# Fitting an antibody to UPF0352 protein VF_1649

A lysine, with its long stem and positive tip, sits beside the only phenylalanine in the target, UPF0352 protein VF_1649 from Aliivibrio fischeri.

Target sequence: MAITSKYSNKQIEQMLTEMVDVLDKHRAPADLSLMLVGNIATNVLNQEVPAEQRQIIAEKFAQALLSSLDKPKTH

Starting antibody Fv: VH: QVQLQESGPGLVKPSQTLSLTCSFSGFSVENIFDLDGWIRQPSGKGLEWLAHIWLGGATIYNPSLKSRLTISKDTSKNQVSLKITSVTAADTAVYFCARIDHLQDDIDSWGQGTLVTVSS VL: DIQMTQSTSSLSASVGDRVTITCRASQSIYSILNWYQQKPGKAVKLLIYWASSLASGVPSRFSGSGSGTDYTLTISSLQQEDFATYFCQQDYRNILTFGQGTKLEIK

Co-folded model of the target and the binder:
């Protein structure tokens, strides 16, 4: 039985590509890119996430980021 | 669309190690908010969460079972595996793999489940 | 761990009925609560996330409400396909726990 995720992979891929294309078009260096995506994430949390859940969802967002970074090689 | 399929031994003897594999197909987008995990359901009973693994390999385990569980991910085979050591009859259950949305704390993709029976 | 309690294990109802299923958490979970539907031989299906948000493709007769420790799932007009077991689930601190389930049976 096929199990459908909440959003289609095609929808996600299209939207991610468009967002990255904006950064690439302007040749945004890493610090500008992080500032932009950080401000967008903060705005989404403040505008779209109910106040009761906002702190908890922000913590989960941060945990996902930290848990998904490639680890540096151990010497 | 992602599809999940469990593979397991069906029957395991007490004190042995139970090994389960979840194979993912149709999966094309890396998403740091998607976690892969395992949930089990003994016959006629409720669901029990076992473990999650993040894209980067970090793990979290159900504290009551942590000493017996190991979850791992093989990205080259698009598979997530679970091992449960020292099994007893209490580990008899239907085992589901699942894709968990970390931000919404929901499980929006489940496998069909595979029954594992622990019996001598 | 946060315990989730569904005090009713089994509930009988007829097609067309309004059905309410309750779930209580052992401490406040800040509406980080989800509802699932399980039918024998079928994959588990997400219905409601964040206590009240309807998952994609789920009929509008399903709704969720509650806050703090007390949450409800409501089916406004029961259909034949809605006879199943319903579970609540929380993940407030990255440790998932489920209610024991409420089996909705045909009367």
């Amino acid at each position: 039985m096929a199990i459908t995720s909440k959003y289609s992979n095609k929808q996600i891929e299209q939207m991610l590509t468009e967002m990255v294309d904006v950064l690439d078009k302007h040749r945004a260096p890493a610090d500008l890119s992080l500032m932009l995506v950080g401000n967008i994430a903060t705005n989404v949390l403040n505008q779209e996430v109910p106040a009761e859940q906002r702190q908890i969802i922000a913590e989960k967002f941060a945990q996902a980021l930290l848990s998904s970074l490639d680890k540096p090689k151990t010497h | 669309q992602v599809q999940l399929q469990e593979s397991g031994p069906g029957l395991v003897k007490p004190s042995q190690t139970l090994s389960l594999t979840c194979s993912f197909s149709g999966f094309s987008v890396e998403n740091i908010f998607d976690l892969d995990g395992w949930i089990r359901q003994p016959s006629g009973k409720g669901l029990e969460w076992l473990a999650h693994i993040w894209l980067g390999g970090a793990t979290i385990y159900n504290p009551s079972l942590k000493s017996r569980l190991t979850i791992s991910k093989d990205t080259s085979k698009n598979q997530v595996s679970l091992k449960i050591t020292s099994v007893t009859a209490a580990d008899t259950a239907v085992y589901f793999c699942a894709r968990i949305d970390h931000l919404q704390d929901d499980i929006d993709s489940w496998g069909q489940g595979t029954l594992v029976t622990v019996s001598s | 761990d946060i315990q989730m309690t569904q005090s009713t294990s089994s509930l009988s109802a007829s097609v067309g009925d309004r059905v309410t299923i309750t779930c209580r958490a052992s401490q406040s979970i800040y509406s980080i609560l989800n509802w699932y539907q399980q039918k024998p031989g079928k994959a588990v299906k997400l219905l409601i996330y964040w206590a009240s948000s309807l998952a994609s493709g789920v009929p509008s007769r399903f709704s969720g409400s509650g806050s703090g420790t007390d949450y409800t799932l409501t089916i406004s007009s029961l259909q034949q396909e809605d006879f199943a077991t319903y579970f609540c689930q929380q993940d407030y601190r990255n440790i998932l726990t489920f209610g024991q389930g409420t089996k909705l049976e045909i009367k």

All structures and binding effects here are computed, and none is measured. HC and LC mark the binder's heavy and light chains, each numbered sequentially. Every mutant is made from, and compared with, the running best, initially the starting design.

## HC Ser28Tyr / LC Tyr92Val

The starting design has no reliable placement, so its contacts are unknown. What follows from adding a ring in CDR-H1 and removing one in CDR-L3?

Result: The pair is predicted to be tolerated, without gain, and is dropped. HC Tyr28 only grazes target Asn9 and Lys73, and LC Val92 target Ile56 and Lys60.

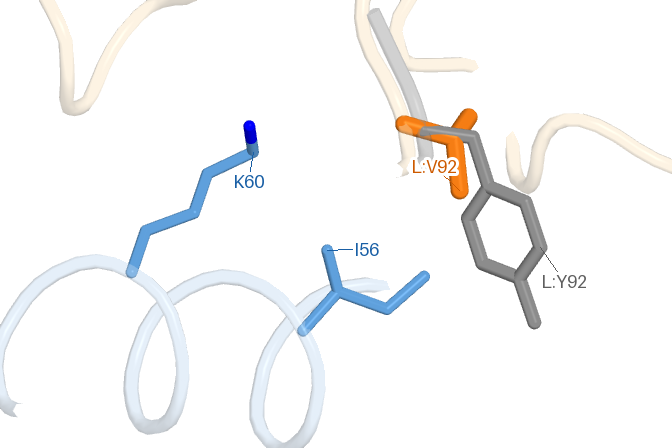
LC Tyr92Val is shown with target Ile56 and Lys60, the old side chain gray, the new orange and target residues blue. These views use one predicted model apiece and draw its polar contacts as dashes; the text counts only contacts that most of the models share.

## HC Trp54Phe / HC Gly56Lys

With contacts still unknown, how does CDR-H2 fare with a smaller ring and a positive charge?

Result: Predicted to be strongly advantageous, this mutant becomes the running best. HC Phe54 lies against target Gln63, Ala64 and Ser67, while HC Lys56 meets target Ser68 and forms a salt bridge with Asp70. Ring fit and charge pairing may both contribute.

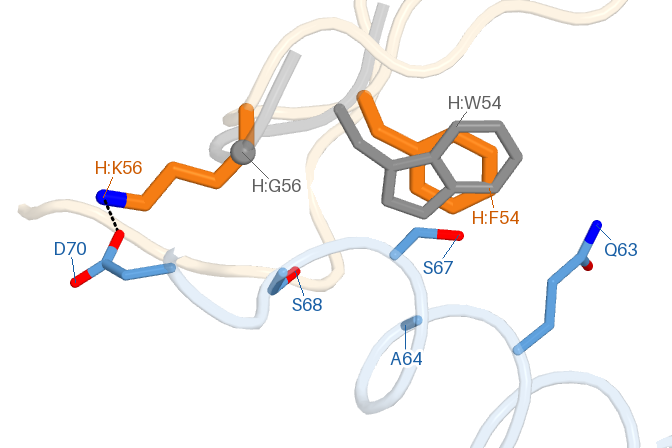
HC Trp54Phe / HC Gly56Lys appears with target Gln63, Ala64, Ser67, Ser68 and Asp70.

## HC Ala58Thr / LC Asp91Trp

HC Ala58 grazes target Ser67; LC Asp91 holds target Lys60 by a salt bridge and a backbone hydrogen bond. What do bulkier residues do?

Result: They are predicted to be tolerated, and are not kept. HC Thr58 rests on target Ser67 and LC Trp91 on target Lys60, so packing may offset the lost polar bonds.

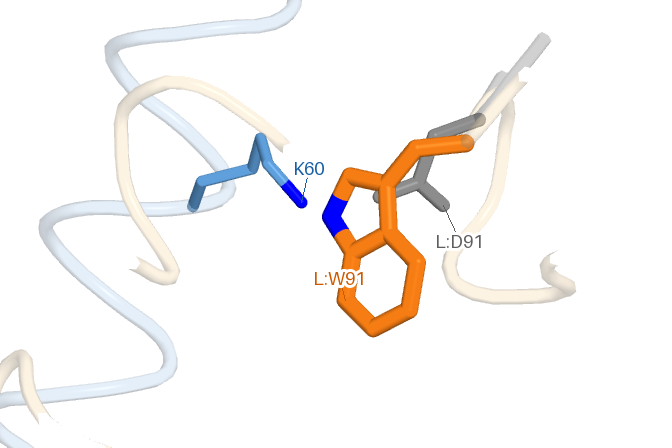
LC Asp91Trp appears with target Lys60.

## HC Ser28Tyr / LC Ala55Gln

HC Ser28 brushes target Asn9, and LC Ala55 has no stable contact. Does longer reach matter?

Result: The pair is predicted to be slightly advantageous and joins the running best. HC Tyr28 still only brushes target Asn9, and LC Gln55 grazes target Lys6, contacts too faint to explain the gain.

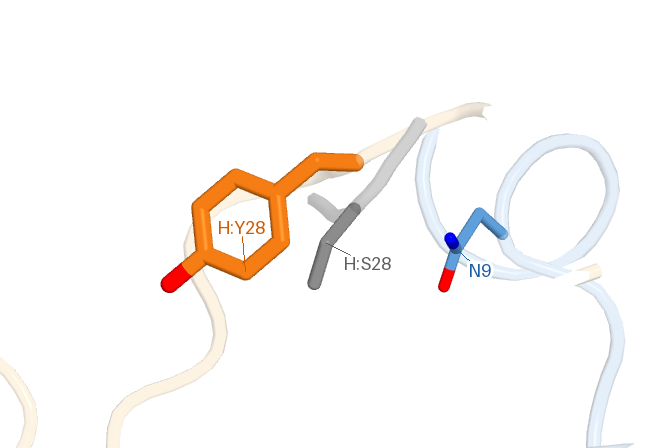
HC Ser28Tyr appears with target Asn9.

## HC Ile60Leu / HC Asp101Asn

These residues lightly touch target Gln63 and Lys6, respectively. What comes of moving a branch and removing a charge?

Result: Both together are predicted to be tolerated, leaving the running best unchanged. The same light contacts persist, suggesting that little depends on them.

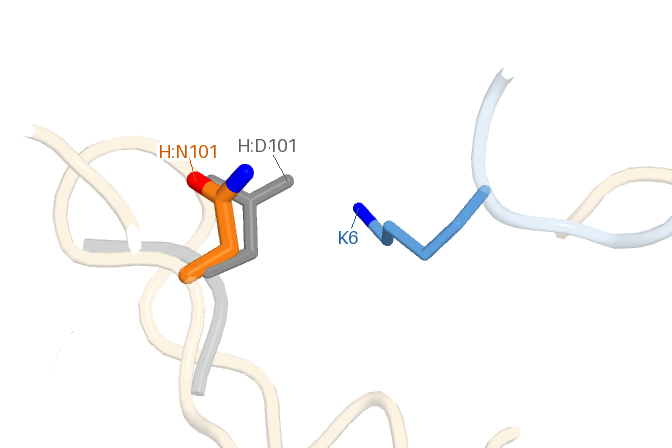
HC Asp101Asn appears with target Lys6.

## HC Phe33Tyr / HC His102Gln

HC Phe33 lies against target Phe61 and Ala64. HC His102 hydrogen-bonds to target Gln63 and the Lys60 backbone. How do modest changes fare here?

Result: The mutant is predicted to be severely damaging. HC Gln102 keeps both bonds and HC Tyr33 adds one to the target Phe61 backbone, but HC Ile32 loses its packing against target Ala64, as does HC Leu103 against target Lys60. The added hydroxyl may disturb a close fit, though neither replacement is tested alone.

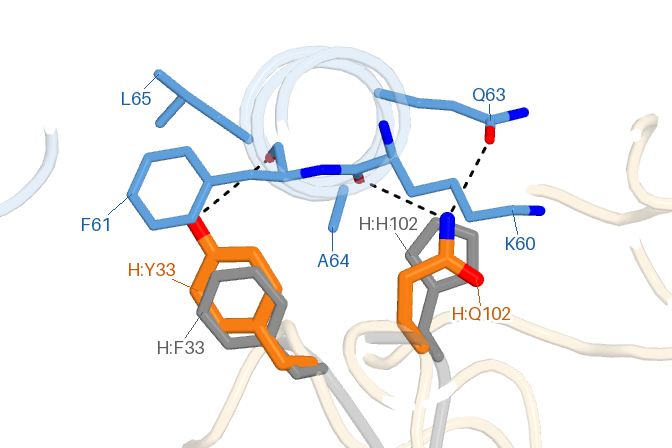
HC Phe33Tyr / HC His102Gln appears with target Lys60, Phe61, Gln63 and Ala64.

## HC Asp106Asn / LC Ser53Asn

HC Asp106 forms a salt bridge with target Lys6; LC Ser53 has no regular partner. What do two amides bring?

Result: They are predicted to be tolerated, and are set aside. The binder shifts, HC Asn106 loses contact, and LC Asn53 hydrogen-bonds to the target Met1 backbone. HC Asp34 now pairs with target Lys6, perhaps compensating.

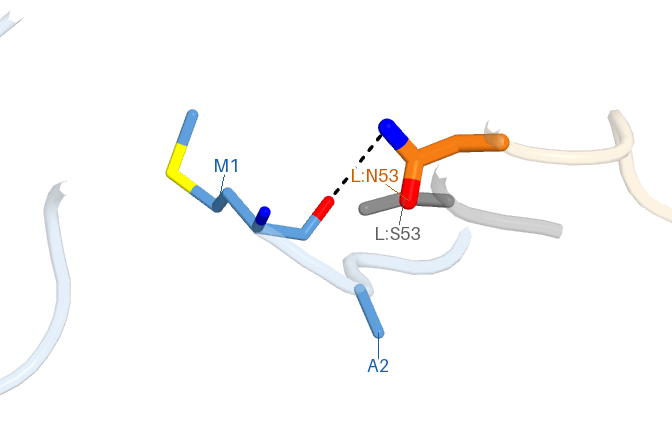
LC Ser53Asn appears with target Met1 and Ala2.

## HC Gln104His / HC Asp106Trp

HC Gln104 hydrogen-bonds to target Lys6, which also pairs with HC Asp106. What happens when both become rings?

Result: This is predicted to be damaging. HC His104 loses steady contact, while HC Trp106 leans on target Lys6. The lysine's lost polar partners probably matter, despite a new hydrogen bond from LC Tyr49.

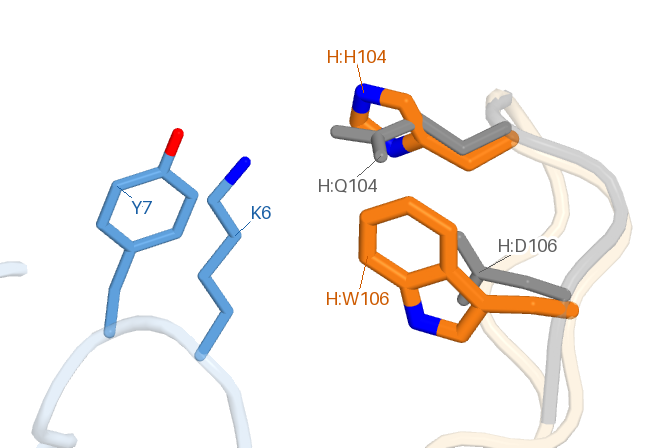
HC Gln104His / HC Asp106Trp appears with target Lys6 and Tyr7.

## HC Phe54His / LC Ile32Thr

HC Phe54 covers target Gln63, Ala64 and Ser67, and LC Ile32 meets target Ile56. How do more polar residues compare?

Result: They are predicted to be severely damaging, leaving no reliable placement. Weaker hydrophobic packing at either position is a plausible cause.

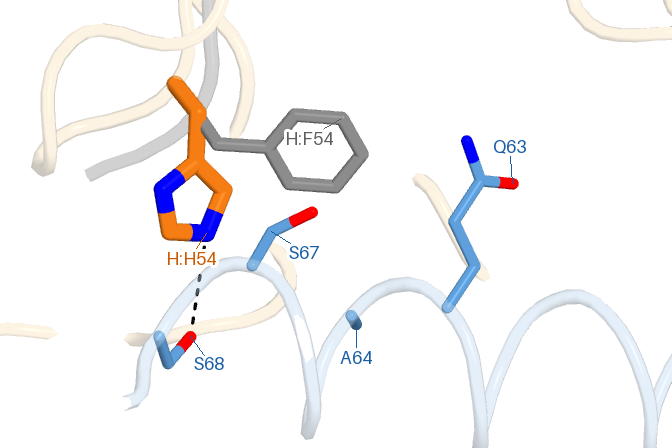
HC Phe54His appears with target Gln63, Ala64, Ser67 and Ser68.

## HC Lys56Ser / LC Gln55Trp

HC Lys56 contacts target Ser68 and Asp70; LC Gln55 grazes target Lys6. What if the first shrinks and the second grows?

Result: A strongly damaging effect is predicted. The binder shifts, HC Ser56 hydrogen-bonds to the target Ser67 backbone, and LC Trp55 presses against target Lys6. Losing the salt bridge to target Asp70 may outweigh these gains, though the tryptophan could share the blame.

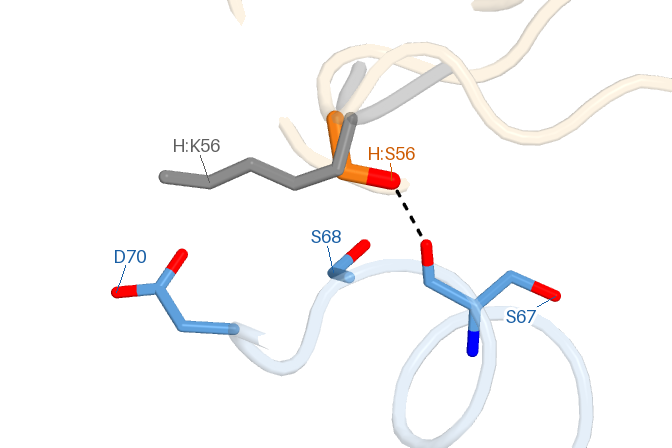
HC Lys56Ser appears with target Ser67, Ser68 and Asp70.

## HC Asp106Asn / LC Tyr92Val

HC Asp106 pairs with target Lys6, and LC Tyr92 rests on target Ile56. How much do the charge and ring matter?

Result: Their removal is predicted to be tolerated, and the running best stands. HC Asn106 merely brushes target Lys6, and LC Val92 target Ile56 and Lys60. New HC framework contacts with target Met1 and Thr4 may compensate.

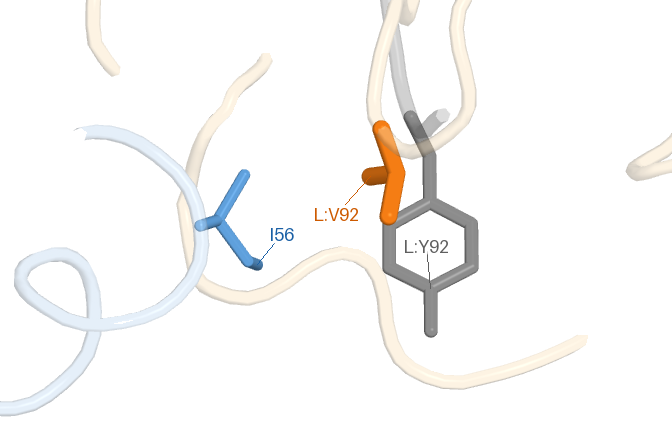
LC Tyr92Val appears with target Ile56.

## HC Val29His / HC His102Trp

HC Val29 touches target Asn9, while HC His102 bonds to target Lys60 and Gln63. What does extra bulk do?

Result: The mutant is predicted to be tolerated, but is not adopted. HC His29 loses contact. HC Trp102 lies against target Lys60 and Gln63 and retains the bond to the lysine's backbone, perhaps preserving histidine's role.

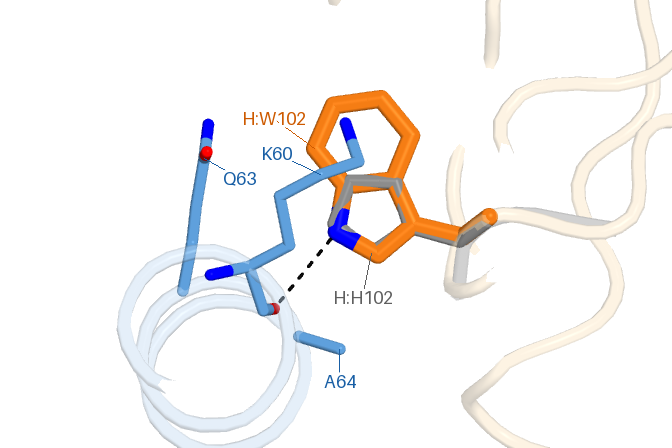
HC His102Trp appears with target Lys60, Gln63 and Ala64.

## HC Phe33Trp / HC Asp106Val

HC Phe33 meets target Phe61 and Ala64, and HC Asp106 pairs with target Lys6. What follows from a larger ring and a nonpolar branch?

Result: Together they are predicted to be severely damaging, and no dependable placement emerges. Since other mutants tolerate losing the HC Asp106 charge, crowding by HC Trp33 is plausible, although valine may contribute.

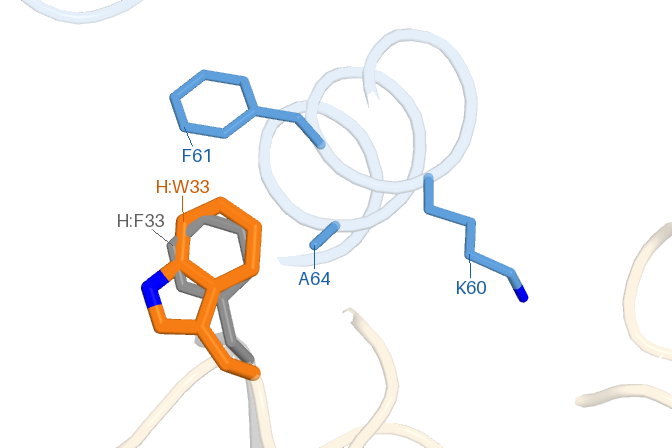
HC Phe33Trp appears with target Lys60, Phe61 and Ala64.

## HC Ile32Pro / LC Tyr30Asn

HC Ile32 sits against target Ala64 and Ser68. LC Tyr30 touches target Ile56, and its backbone bonds to target Gln53. How do proline and asparagine fare?

Result: The prediction is heavily damaging, with the binder's position uncertain. Proline may distort CDR-H1, and asparagine offers less packing surface than tyrosine; either could be responsible.

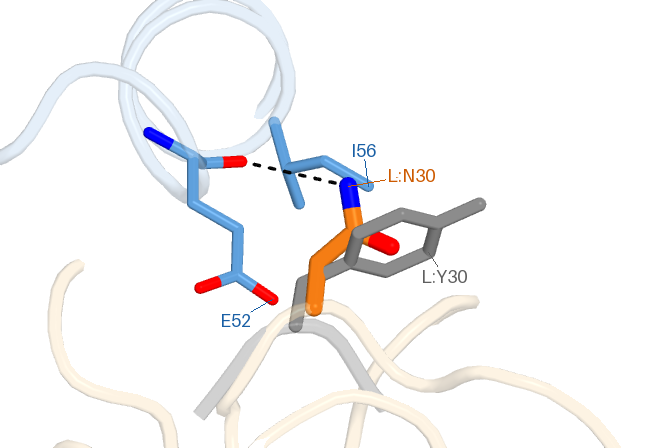
LC Tyr30Asn appears with target Glu52 and Ile56.

## HC Asp101Asn / HC Asp105Ala

HC Asp101 grazes target Lys6, and HC Asp105 forms a salt bridge with target Lys60. What happens when CDR-H3 loses both charges?

Result: The pair is predicted to be advantageous and is carried forward. HC Asn101 still grazes target Lys6 and HC Ala105 rests on target Lys60, while LC Ser31 and LC Trp50 gain packing against target Gln53 and Val49, respectively. HC Asp101Asn brings no gain in its earlier pairing, which hints at the alanine. With LC Asp91 already pairing with that lysine, a second acid may cost more to shield from water than it returns.

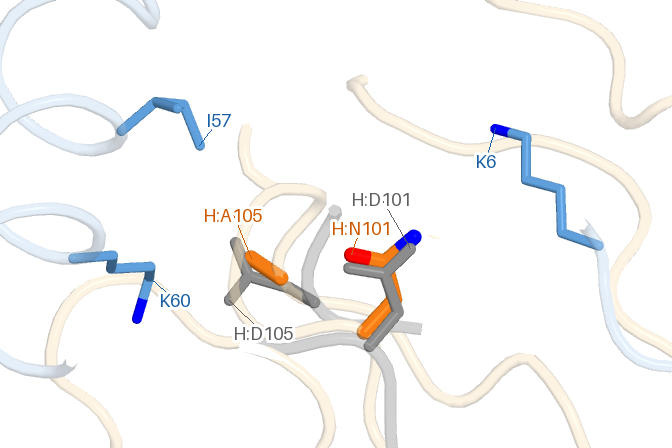
HC Asp101Asn / HC Asp105Ala appears with target Lys6, Ile57 and Lys60.

## HC Ile60Leu / HC Gln104Leu

HC Ile60 brushes target Gln63, and HC Gln104 hydrogen-bonds to target Lys6. What do two leucines change?

Result: They are predicted to be tolerated, and are not retained. Each only grazes the old partner, suggesting that this hydrogen bond is dispensable.

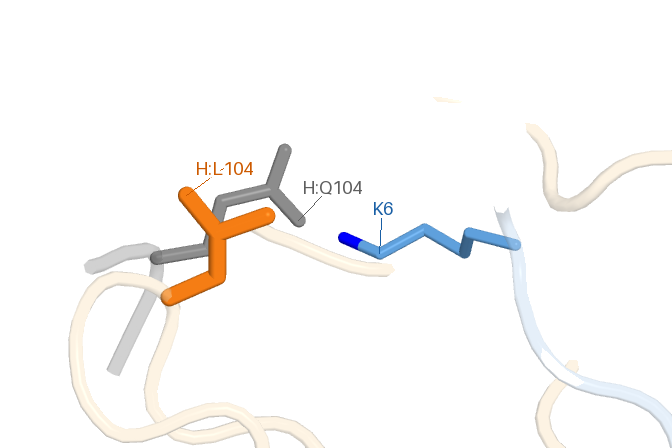
HC Gln104Leu appears with target Lys6.

## What the target wants

The overall best carries HC Ser28Tyr / HC Trp54Phe / HC Gly56Lys / HC Asp101Asn / HC Asp105Ala / LC Ala55Gln. It is predicted to be far better than the start, with moderate confidence in its interface.

Final sequence: VH: QVQLQESGPGLVKPSQTLSLTCSFSGFYVENIFDLDGWIRQPSGKGLEWLAHIFLKGATIYNPSLKSRLTISKDTSKNQVSLKITSVTAADTAVYFCARINHLQADIDSWGQGTLVTVSS VL: DIQMTQSTSSLSASVGDRVTITCRASQSIYSILNWYQQKPGKAVKLLIYWASSLQSGVPSRFSGSGSGTDYTLTISSLQQEDFATYFCQQDYRNILTFGQGTKLEIK

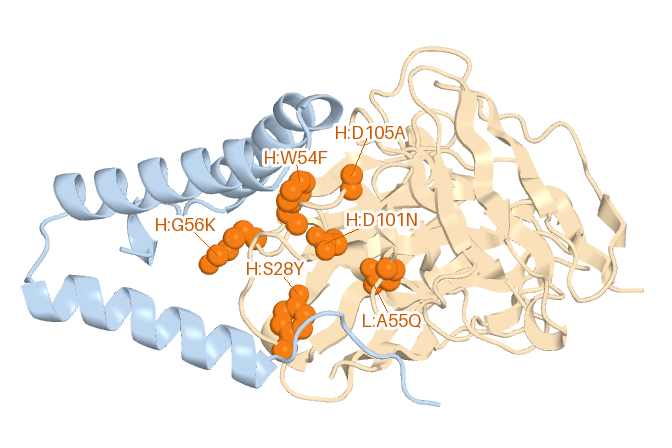
The final complex shows the target pale blue, the binder pale orange and changed side chains as orange spheres.

The predictions favor hydrophobic cover along the target's helical surface: HC Ile32, Phe33 and Phe54 around target Ala64, and LC Ile32 and Trp50 around target Ile57. They also favor a positive HC Lys56 facing target Asp70. Around target Lys60, the preferred arrangement combines a hydrogen-bonding ring at HC 102, a small neutral residue at HC 105, and LC Asp91, though that acid appears replaceable.

Because the replacements come in pairs, the cautions are inferences. The predictions disfavor enlarging HC Phe33, shortening HC Lys56, putting polar residues or proline at the hydrophobic contacts, and exchanging both HC Gln104 and HC Asp106 for rings beside target Lys6.